A tyrosine on a loop is the only aromatic residue at this site on BioD, the ATP-dependent dethiobiotin synthetase. Around it, loops, helices and strands offer a mix of greasy and charged side chains to a helical minibinder of 67 residues.

The target sequence is: MKAGYFITGTDTGVGKTIVTSAILRSFIKKGLKVGAMKVIETGCLNKDGILLPSDGMLLRDMAEMNDSLDLITPIKLENPLSPLVASRIEEIEVDIERIFRAFETLQKKYDYLLVEGVGGLMVPLNKEEKKKSMFYFVRDLIKDMGLPVILVTRPTLGTINHTLLTLEALKNKKISVKGYIINFSEPAKNDIAEKTNPQVLKELVDVPCLGILPYLTELNKDKIGETAIKNFDIEALISL

The binder starts as: MSEKKRRLARQLRKLMLHMNVFSERFEEQLEKAGGDPEKRKKLIKEYKKIAEAYMDEIRDIIKKLEQ

Here is the predicted structure of the unmutated complex.
């Protein structure tokens, strides 16, 4: 593996999956050997008692992978809740070792690996048995994987606070940050916040903006890849 | 629009993306199978099951949006 990135967000619903897909398609268009992983998927579809990880399936198809979904999405949960809560309801353990075995397997097969998180950064995955009141968070998983982060954030009011708090939490664990991507998950309102926040973030943060993904009106692989090539700093993403 | 309805609308858009990309993969797999009737039949059967799962979820979201 030449490079790997952990894709996390300032919150749930910021568009981690569409941003990850956009990076994957841009790498495919550049002829790069790239794979993807969705470490934990909550809210999986259930057909006849079988969980279908729709995010994992999307990432597989965007990356044109032939790996089993058990490698791409090692932990599948049906309830659309935090992993800790969903796992307790479903009586399914969030097996961190299984996540790492899948990660190590995929690292050997691809030159680039994009690993997508679940929810935001301070999301509890399980409780550590030997430490009272200690939890294993998404942030801890990122630290233990040793991957630099690509942070997905939104352009709307409140993003400055959420982005700065997330970056501070990453810095406190000495996690490397490659940069951030601003994602429009809804059509641009063009209000004062959306017009000014990208420049204010550039002034306040010491990591680069890797791009702004506009709201996509055409939802297919080719258009997503074209948009990423146009709007992302692809050379930064490829280089270490 | 309420925050619940905005979340459901975003979910619907996401599922439509998933279905579109999944259908593109199916078309590619069907072309690779060529004229082999057993491979084609197996692919179509798998496609129908997964497509139905997506459609069931979309119907559920639309029902919630109407409430």
């Amino acid at each position: 593996m030449k490079a790997g990135y952990f894709i996390t967000g300032t919150d749930t619903g910021v568009g981690k999956t569409i941003v990850t897909s956009a990076i994957l398609r841009s790498f495919i268009k550049k002829g790069l050997k790239v794979g993807a992983m969705k470490v934990i998927e909550t809210g999986c579809l259930n057909k006849d008692g079988i969980l279908l990880p729709s995010d994992g399936m999307l990432l597989r198809d965007m990356a044109e992978m032939n790996d089993s979904l058990d490698l791409i999405t090692p932990i599948k949960l049906e309830n659309p809740l935090s992993p800790l809560v969903a796992s307790r309801i479903e009586e399914i353990e969030v097996d961190i070792e299984r996540i790492f075995r899948a990660f190590e397997t995929l690292q050997k097969k691809y030159d680039y690996l994009l690993v997508e998180g679940v929810g935001g950064l301070m999301v509890p995955l399980n409780k550590e048995e030997k430490k009272k009141s200690m939890f294993y968070f998404v942030r801890d998983l990122i630290k233990d994987m040793g991957l630099p982060v690509i942070l997905v954030t939104r352009p709307t009011l409140g993003t400055i606070n959420h982005t700065l708090l997330t970056l501070e939490a990453l810095k406190n664990k000495k996690i490397s940050v490659k940069g951030y991507i601003i994602n429009f998950s809804e059509p641009a309102k063009n209000d004062i916040a959306e017009k000014t926040n990208p420049q204010v973030l550039k002034e306040l943060v010491d990591v680069p903006c890797l791009g702004i993904l506009p709201y996509l009106t055409e939802l297919n692989k080719d258009k997503i890849g074209e948009t990423a090539i146009k709007n992302f700093d692809i050379e930064a993403l490829i280089s270490l | 629009m309420s925050e619940k309805k905005r979340r459901l609308a975003r979910q619907l858009r996401k599922l439509m993306l998933h279905m579109n990309v999944f259908s593109e993969r199916f078309e590619e797999q069907l072309e690779k199978a060529g004229g082999d009737p057993e491979k084609r039949k197996k692919l179509i059967k798998e496609y129908k099951k997964i497509a139905e799962a997506y459609m069931d979820e979309i119907r559920d979201i639309i029902k919630k949006l109407e409430q």

All structures and binding effects here are computed predictions, not measurements. Each round mutates the template, meaning the best design so far, and is judged against it.

## Round 1: Arg25

The binder's Arg25 forms a salt bridge with target Asp61 and a hydrogen bond to the Met65 backbone, but lies near the like-charged Arg60. What does asparagine in its place do to binding?

Predicted binding is unaltered, so the template stays. Asn25 still rests against target Asp61, and relief from charge repulsion may offset the lost polar bonds.

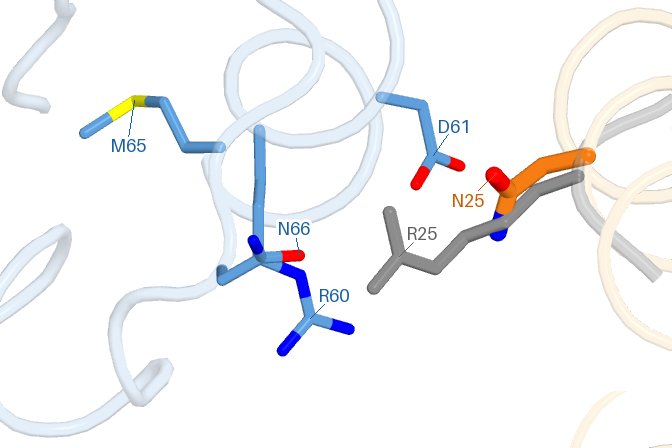
Asparagine (orange) in place of Arg25 (gray), with target Arg60, Asp61 and Met65 in blue. Dashes in these pictures mark polar contacts in a single prediction; the text goes by what most predictions agree on, which may be fewer bonds.

## Round 2: Glu24

The binder's Glu24 leans on target Lys221. Is binding preserved with tyrosine in its place?

No, predicted binding falls sharply, and Glu24 stays. No reliable bound arrangement emerges, so contacts cannot explain the loss, though a bulky neutral ring may suit the lysine less than an acid does.

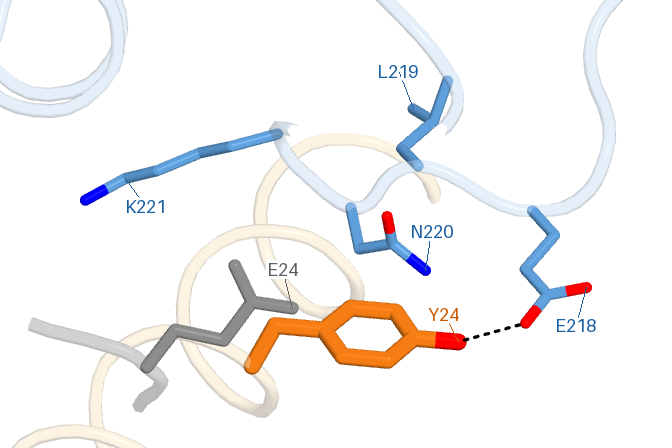
Tyrosine in place of Glu24, with target Leu219, Asn220 and Lys221.

## Round 3: Arg13

The binder's Arg13 lies against target Tyr215 and Leu219, hydrogen bonding to that tyrosine and the Leu216 backbone. Does lysine in its place give better affinity?

No, modelled affinity is about equal, and arginine stays. Lys13 reproduces those contacts, probably because it is also long enough to reach the loop. Elsewhere, binder Arg6 loses its salt bridge to target Glu186.

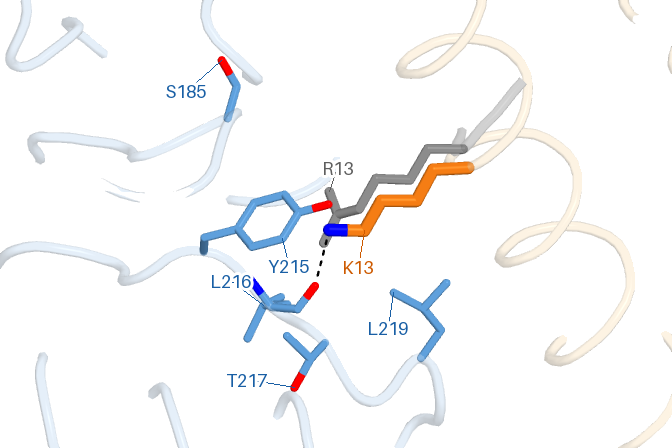
Lysine in place of Arg13, with target Tyr215, Leu216 and Leu219.

## Round 4: Phe22

The binder's Phe22 only grazes target Asp61. Is tyrosine in its place a good idea?

It is: predicted affinity rises, and Tyr22 joins the template. The ring settles against target Met57, and methionine is generally a good partner for aromatics. Binder Glu24 also gains a salt bridge to target Lys221, while binder Tyr54 leaves Met57 and Arg6 loses its salt bridge. The benefit may come from this wider resettling.

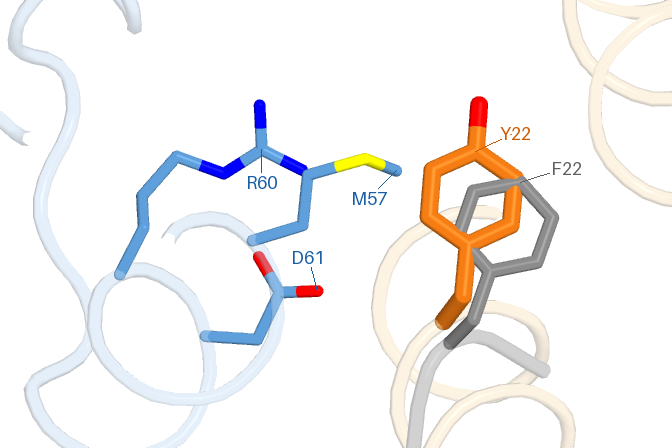
Tyrosine in place of Phe22, with target Met57, Arg60 and Asp61.

## Round 5: Met16

The binder's Met16 has no lasting contact with the target. What is the verdict on glutamine in its place?

Neutral: computed binding is flat, and the template stays. Gln16 just brushes target Leu219, which suggests a position on the fringe of the interface.

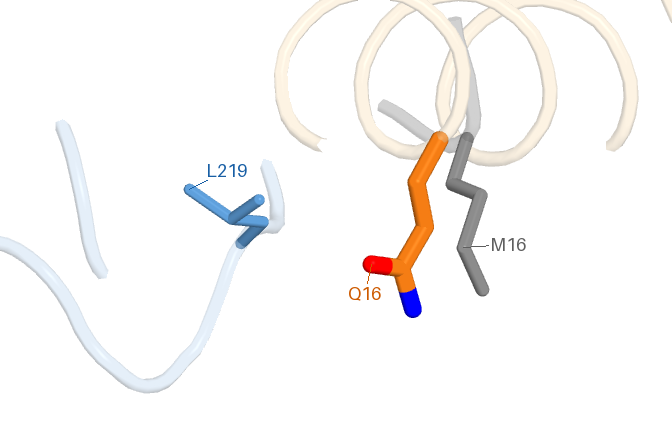
Glutamine in place of Met16, with target Leu219.

## Round 6: Leu17

The binder's Leu17 nestles among target Leu58, Met62, Leu219 and Ile224. What follows from putting lysine in its place?

Predicted binding is greatly reduced, so Leu17 stays. The binder shifts, and Lys17 turns to hydrogen bond with target Tyr215 and the Leu216 backbone, while binder Arg13 loses part of its hold there. The hydrophobic patch probably cannot accommodate a charge, and the new bonds seem a poor trade for the leucine's packing.

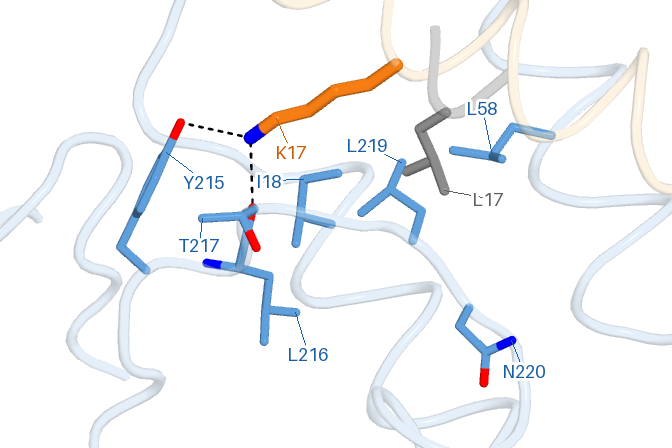
Lysine in place of Leu17, with target Leu58, Tyr215, Leu216 and Leu219.

## Round 7: Arg13

The binder's Arg13 still reaches target Tyr215, Leu216 and Leu219. Does binding hold up with threonine in its place?

No, it is predicted to weaken, and the template is unchanged. Thr13 makes only glancing contact with target Leu219. Unlike lysine, it appears too short to span the gap to the loop.

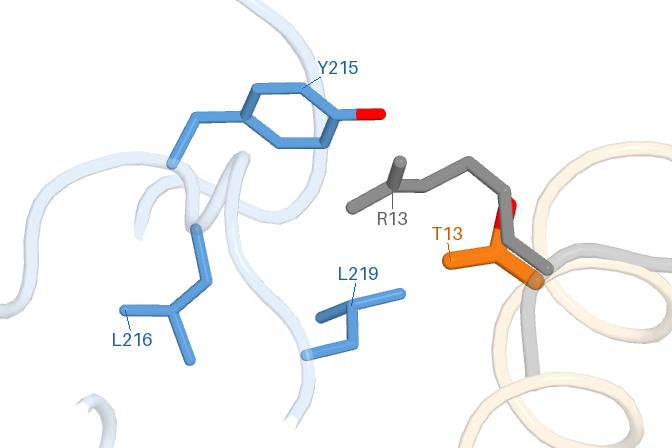
Threonine in place of Arg13, with target Tyr215, Leu216 and Leu219.

## Round 8: His18

The binder's His18 sits against target Ser54, Asp55 and Leu58 and hydrogen bonds to the serine's backbone. Does threonine in its place beat the template's affinity?

Yes, modelled affinity is better, and Thr18 is carried forward. It keeps contact with target Ser54 and Leu58 without the hydrogen bond. Binder Arg6 regains its salt bridge to target Glu186, and binder Tyr54 returns to target Met57, so the smaller side chain may let the helices seat more comfortably.

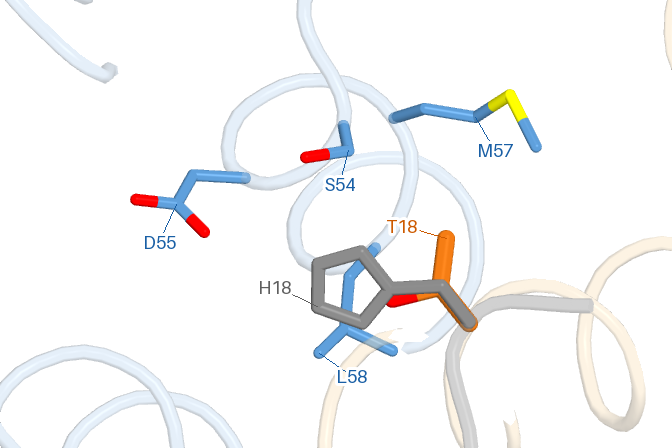
Threonine in place of His18, with target Ser54, Asp55 and Leu58.

## Round 9: Glu24

The binder's Glu24 now forms a salt bridge with target Lys221. Is tyrosine in its place a good or bad idea on this template?

A bad one: predicted binding drops, and Glu24 stays. Tyr24 hardly meets the lysine, and binder Glu28 loses its own salt bridge to it. The ring seems to disrupt charge pairing beyond its own position.

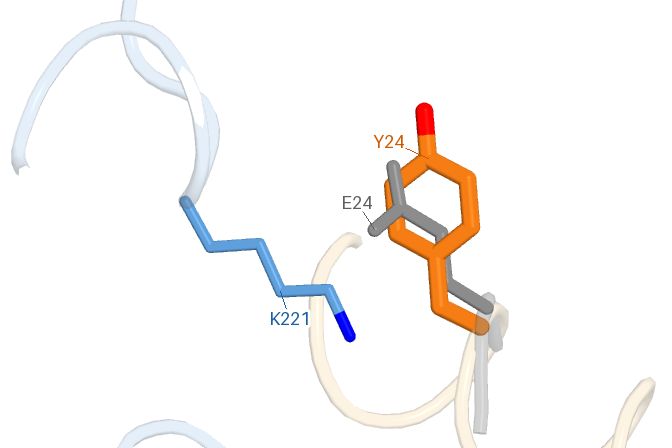
Tyrosine in place of Glu24, with target Lys221.

## Round 10: Arg13, Lys49, Ala53 and Tyr54

This round puts histidine in place of Arg13, glutamate in place of Lys49, valine in place of Ala53 and leucine in place of Tyr54. Beforehand, Arg13 holds the target's Tyr215 loop, Lys49 skims target Ile50, Ala53 touches target Lys47, and Tyr54 covers target Leu45, Ser54 and Met57. What verdict does the set earn?

Favourable: computed binding goes up, and all four mutations enter the template. His13 lies against target Tyr215, Leu216 and Leu219 and keeps the backbone hydrogen bond. Val53 spreads across target Leu45, Lys47 and Leu52, while Leu54 touches lightly and Glu49 has no stable partner. Fuller packing on the strands is a plausible cause, but no single mutation can take the credit.

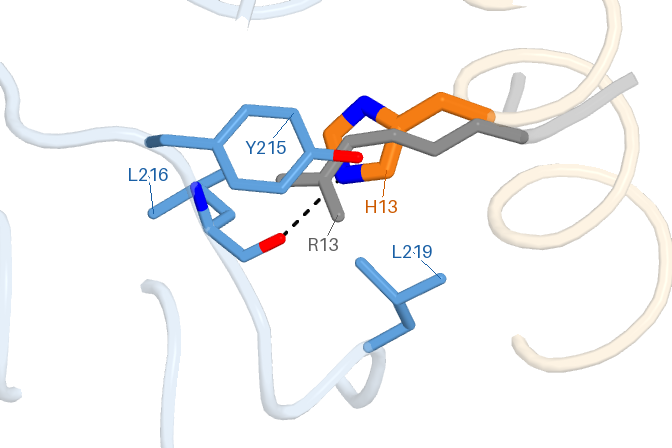
Histidine in place of Arg13, with target Tyr215, Leu216 and Leu219.

## Round 11: Glu57

The binder's Glu57 rests on target Leu45. How does alanine in its place affect binding?

Predicted binding is unaltered, and the template stays. Ala57 touches the same leucine, so the contact probably needs only the carbon nearest the backbone.

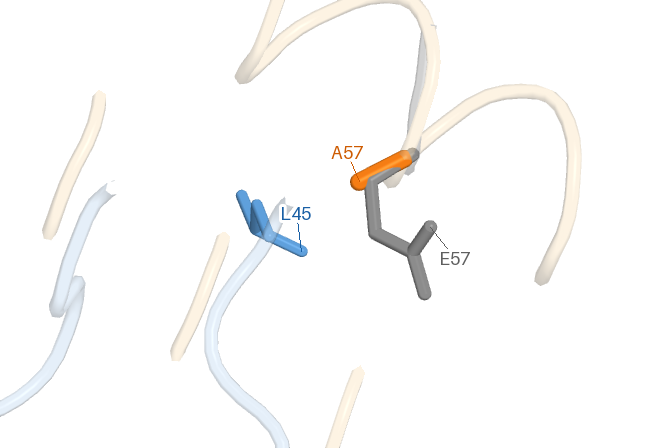
Alanine in place of Glu57, with target Leu45.

## Round 12: Arg10

The binder's Arg10 forms a salt bridge with target Glu186, touches Ser185 and hydrogen bonds to the Gly13 backbone. Is binding preserved with threonine in its place?

Yes, essentially, according to the prediction, though the template keeps Arg10. Thr10 scarcely reaches target Ser185 and Glu186. The lost polar bonds may be worth little because water competes for the same partners.

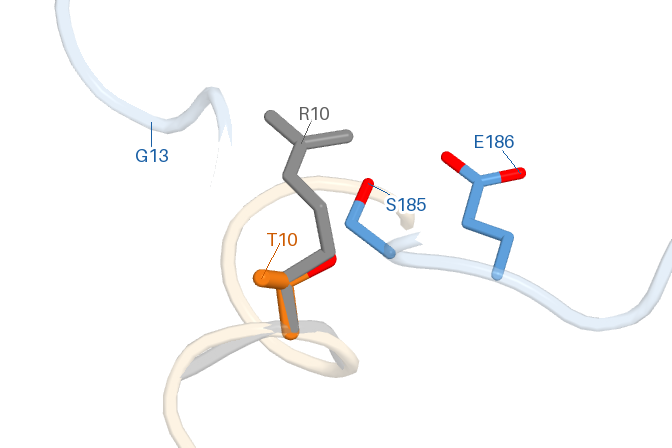
Threonine in place of Arg10, with target Gly13, Ser185 and Glu186.

## Round 13: Arg25

The binder's Arg25 pairs with target Asp61 and hydrogen bonds to Asn66 and the Met65 backbone, still close to Arg60. Does valine in its place improve affinity?

No, expected affinity is about equal, and the template stands. Val25 simply leans on target Asp61. As with asparagine, losing attraction and repulsion together may roughly cancel.

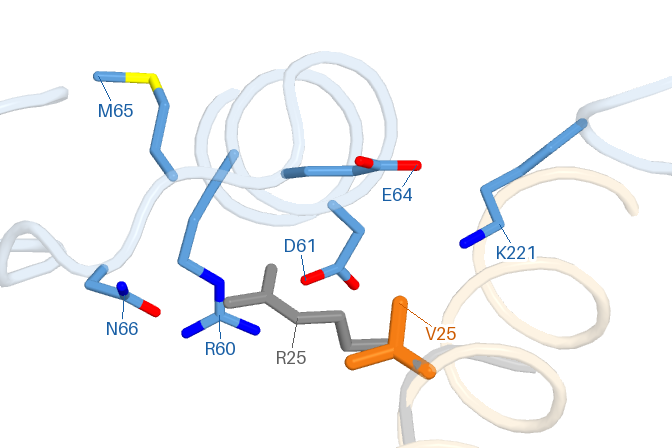
Valine in place of Arg25, with target Arg60, Asp61, Met65 and Asn66.

## Round 14: Arg6, Lys14, Arg25 and Glu52

Here the binder gets histidine in place of Arg6, tryptophan in place of Lys14, valine in place of Arg25 and aspartate in place of Glu52. Arg6 touches target Glu186, and the others form salt bridges with target Asp55, Asp61 and Lys47 respectively. Lys14 also lies along target Thr17 and Ile18. Is the combination a good idea?

No, predicted binding drops steeply, and none of it is kept. His6 hydrogen bonds to target Glu186, Val25 touches target Asp61, and Asp52 loses contact. Trp14 meets target Leu58 and hydrogen bonds to Asp55 without pairing charges, while binder Thr18 comes off Leu58. Since Val25 alone is neutral, crowding by tryptophan is a reasonable suspect, but it is never tested separately.

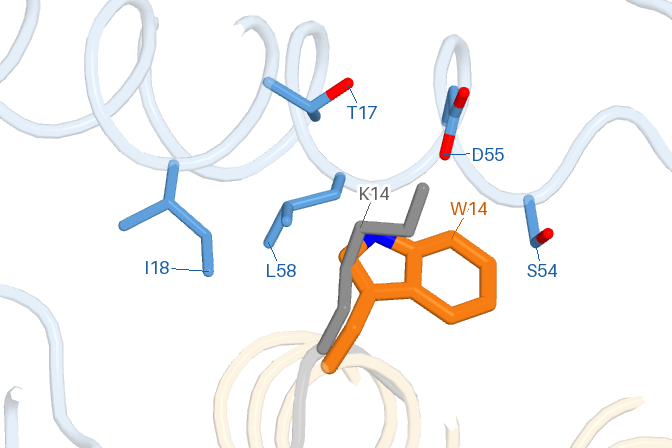
Tryptophan in place of Lys14, with target Thr17, Ile18, Asp55 and Leu58.

## Round 15: His13, Asn20, Glu28 and Ile50

The mutations are phenylalanine in place of His13, methionine in place of Asn20, glutamine in place of Glu28 and valine in place of Ile50. In the template, His13 holds the target's Tyr215 loop, Asn20 bonds to the backbone of target Leu219, Glu28 pairs with target Lys221, and Ile50 touches target Leu52 and Met57. How should this set be judged?

As neutral: modelled binding is flat, and the template stays. Phe13 and Met20 both press on target Leu219, and Val50 keeps the isoleucine's partners. Gln28 nearly lets go of target Lys221, but binder Glu24 forms a salt bridge there. Added packing may make up for the lost hydrogen bonds.

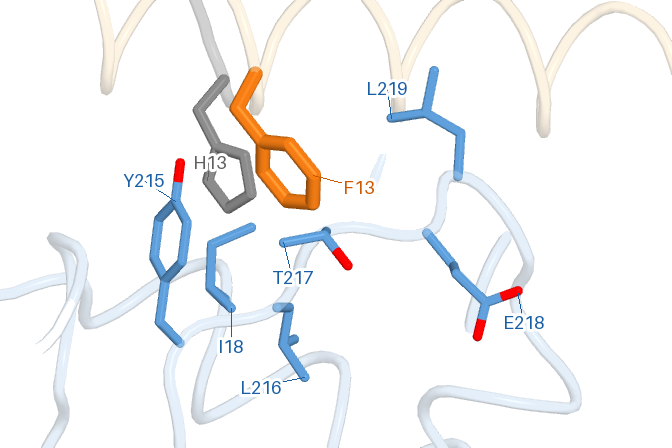
Phenylalanine in place of His13, with target Ile18, Tyr215, Leu216 and Leu219.

## Round 16: Met16, Val21, Arg25 and Leu54

This round puts lysine in place of Met16, phenylalanine in place of Val21, proline in place of Arg25 and tyrosine in place of Leu54. Val21 sits among target Leu58, Asp61, Met62 and Lys221, and Arg25 pairs with that aspartate. Met16 only brushes target Leu219, as Leu54 does the surface around target Leu45. What happens to binding?

It is predicted to be far weaker, and the template stays. There is no trustworthy model of the complex to explain why. Proline may break the helix and phenylalanine may overfill the valine's space, but their effects cannot be separated.

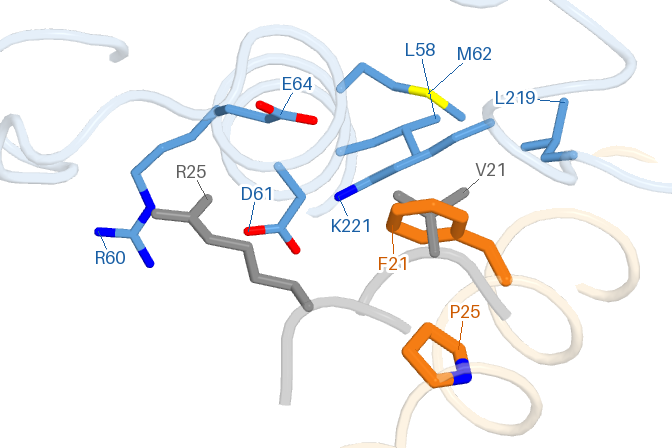
Phenylalanine in place of Val21 and proline in place of Arg25, with target Leu58, Asp61, Met62 and Lys221.

## What BioD wants from a binder

The best design is the template from round 10, predicted to bind far better than the start. It carries His13, Thr18, Tyr22, Glu49, Val53 and Leu54, and reads: MSEKKRRLARQLHKLMLTMNVYSERFEEQLEKAGGDPEKRKKLIKEYKEIAEVLMDEIRDIIKKLEQ

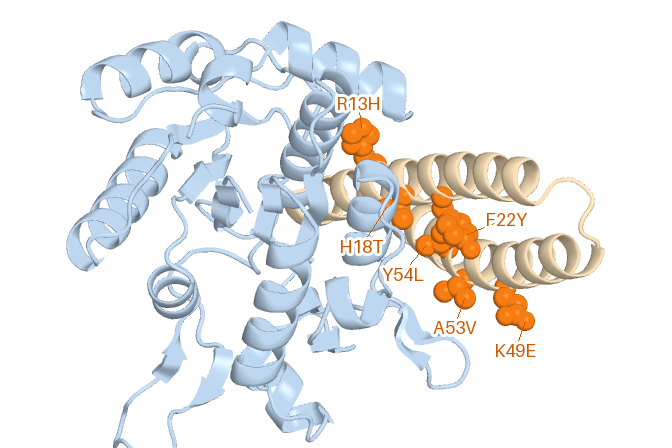
The final complex, with the target pale blue, the binder pale orange and side chains that differ from the start as orange spheres.

The predictions favour a hydrophobic centre on the binder's first helix, with Leu17 and Val21 against target Leu58 and Met62. Binder position 13 needs enough reach for the target's Tyr215 loop: arginine and lysine serve, as do histidine and phenylalanine alongside other mutations. A compact threonine suits binder position 18, and tyrosine at 22 suits target Met57.

Around that centre, the favoured design sets Lys14 against target Asp55 and the acidic Glu24 and Glu28 beside target Lys221. On its second helix, nonpolar Ile50 and Val53 cover the target strands around Leu52, though their separate worth is unknown. Binder positions 10, 16, 25 and 57 accept the single substitutions tried with little predicted change.

The predictions argue against a charge at binder position 17, a short side chain at 13 and tyrosine at 24. More tentatively, since the evidence comes from combined mutations, they also discourage bulky rings at 14 and 21 and proline within the first helix.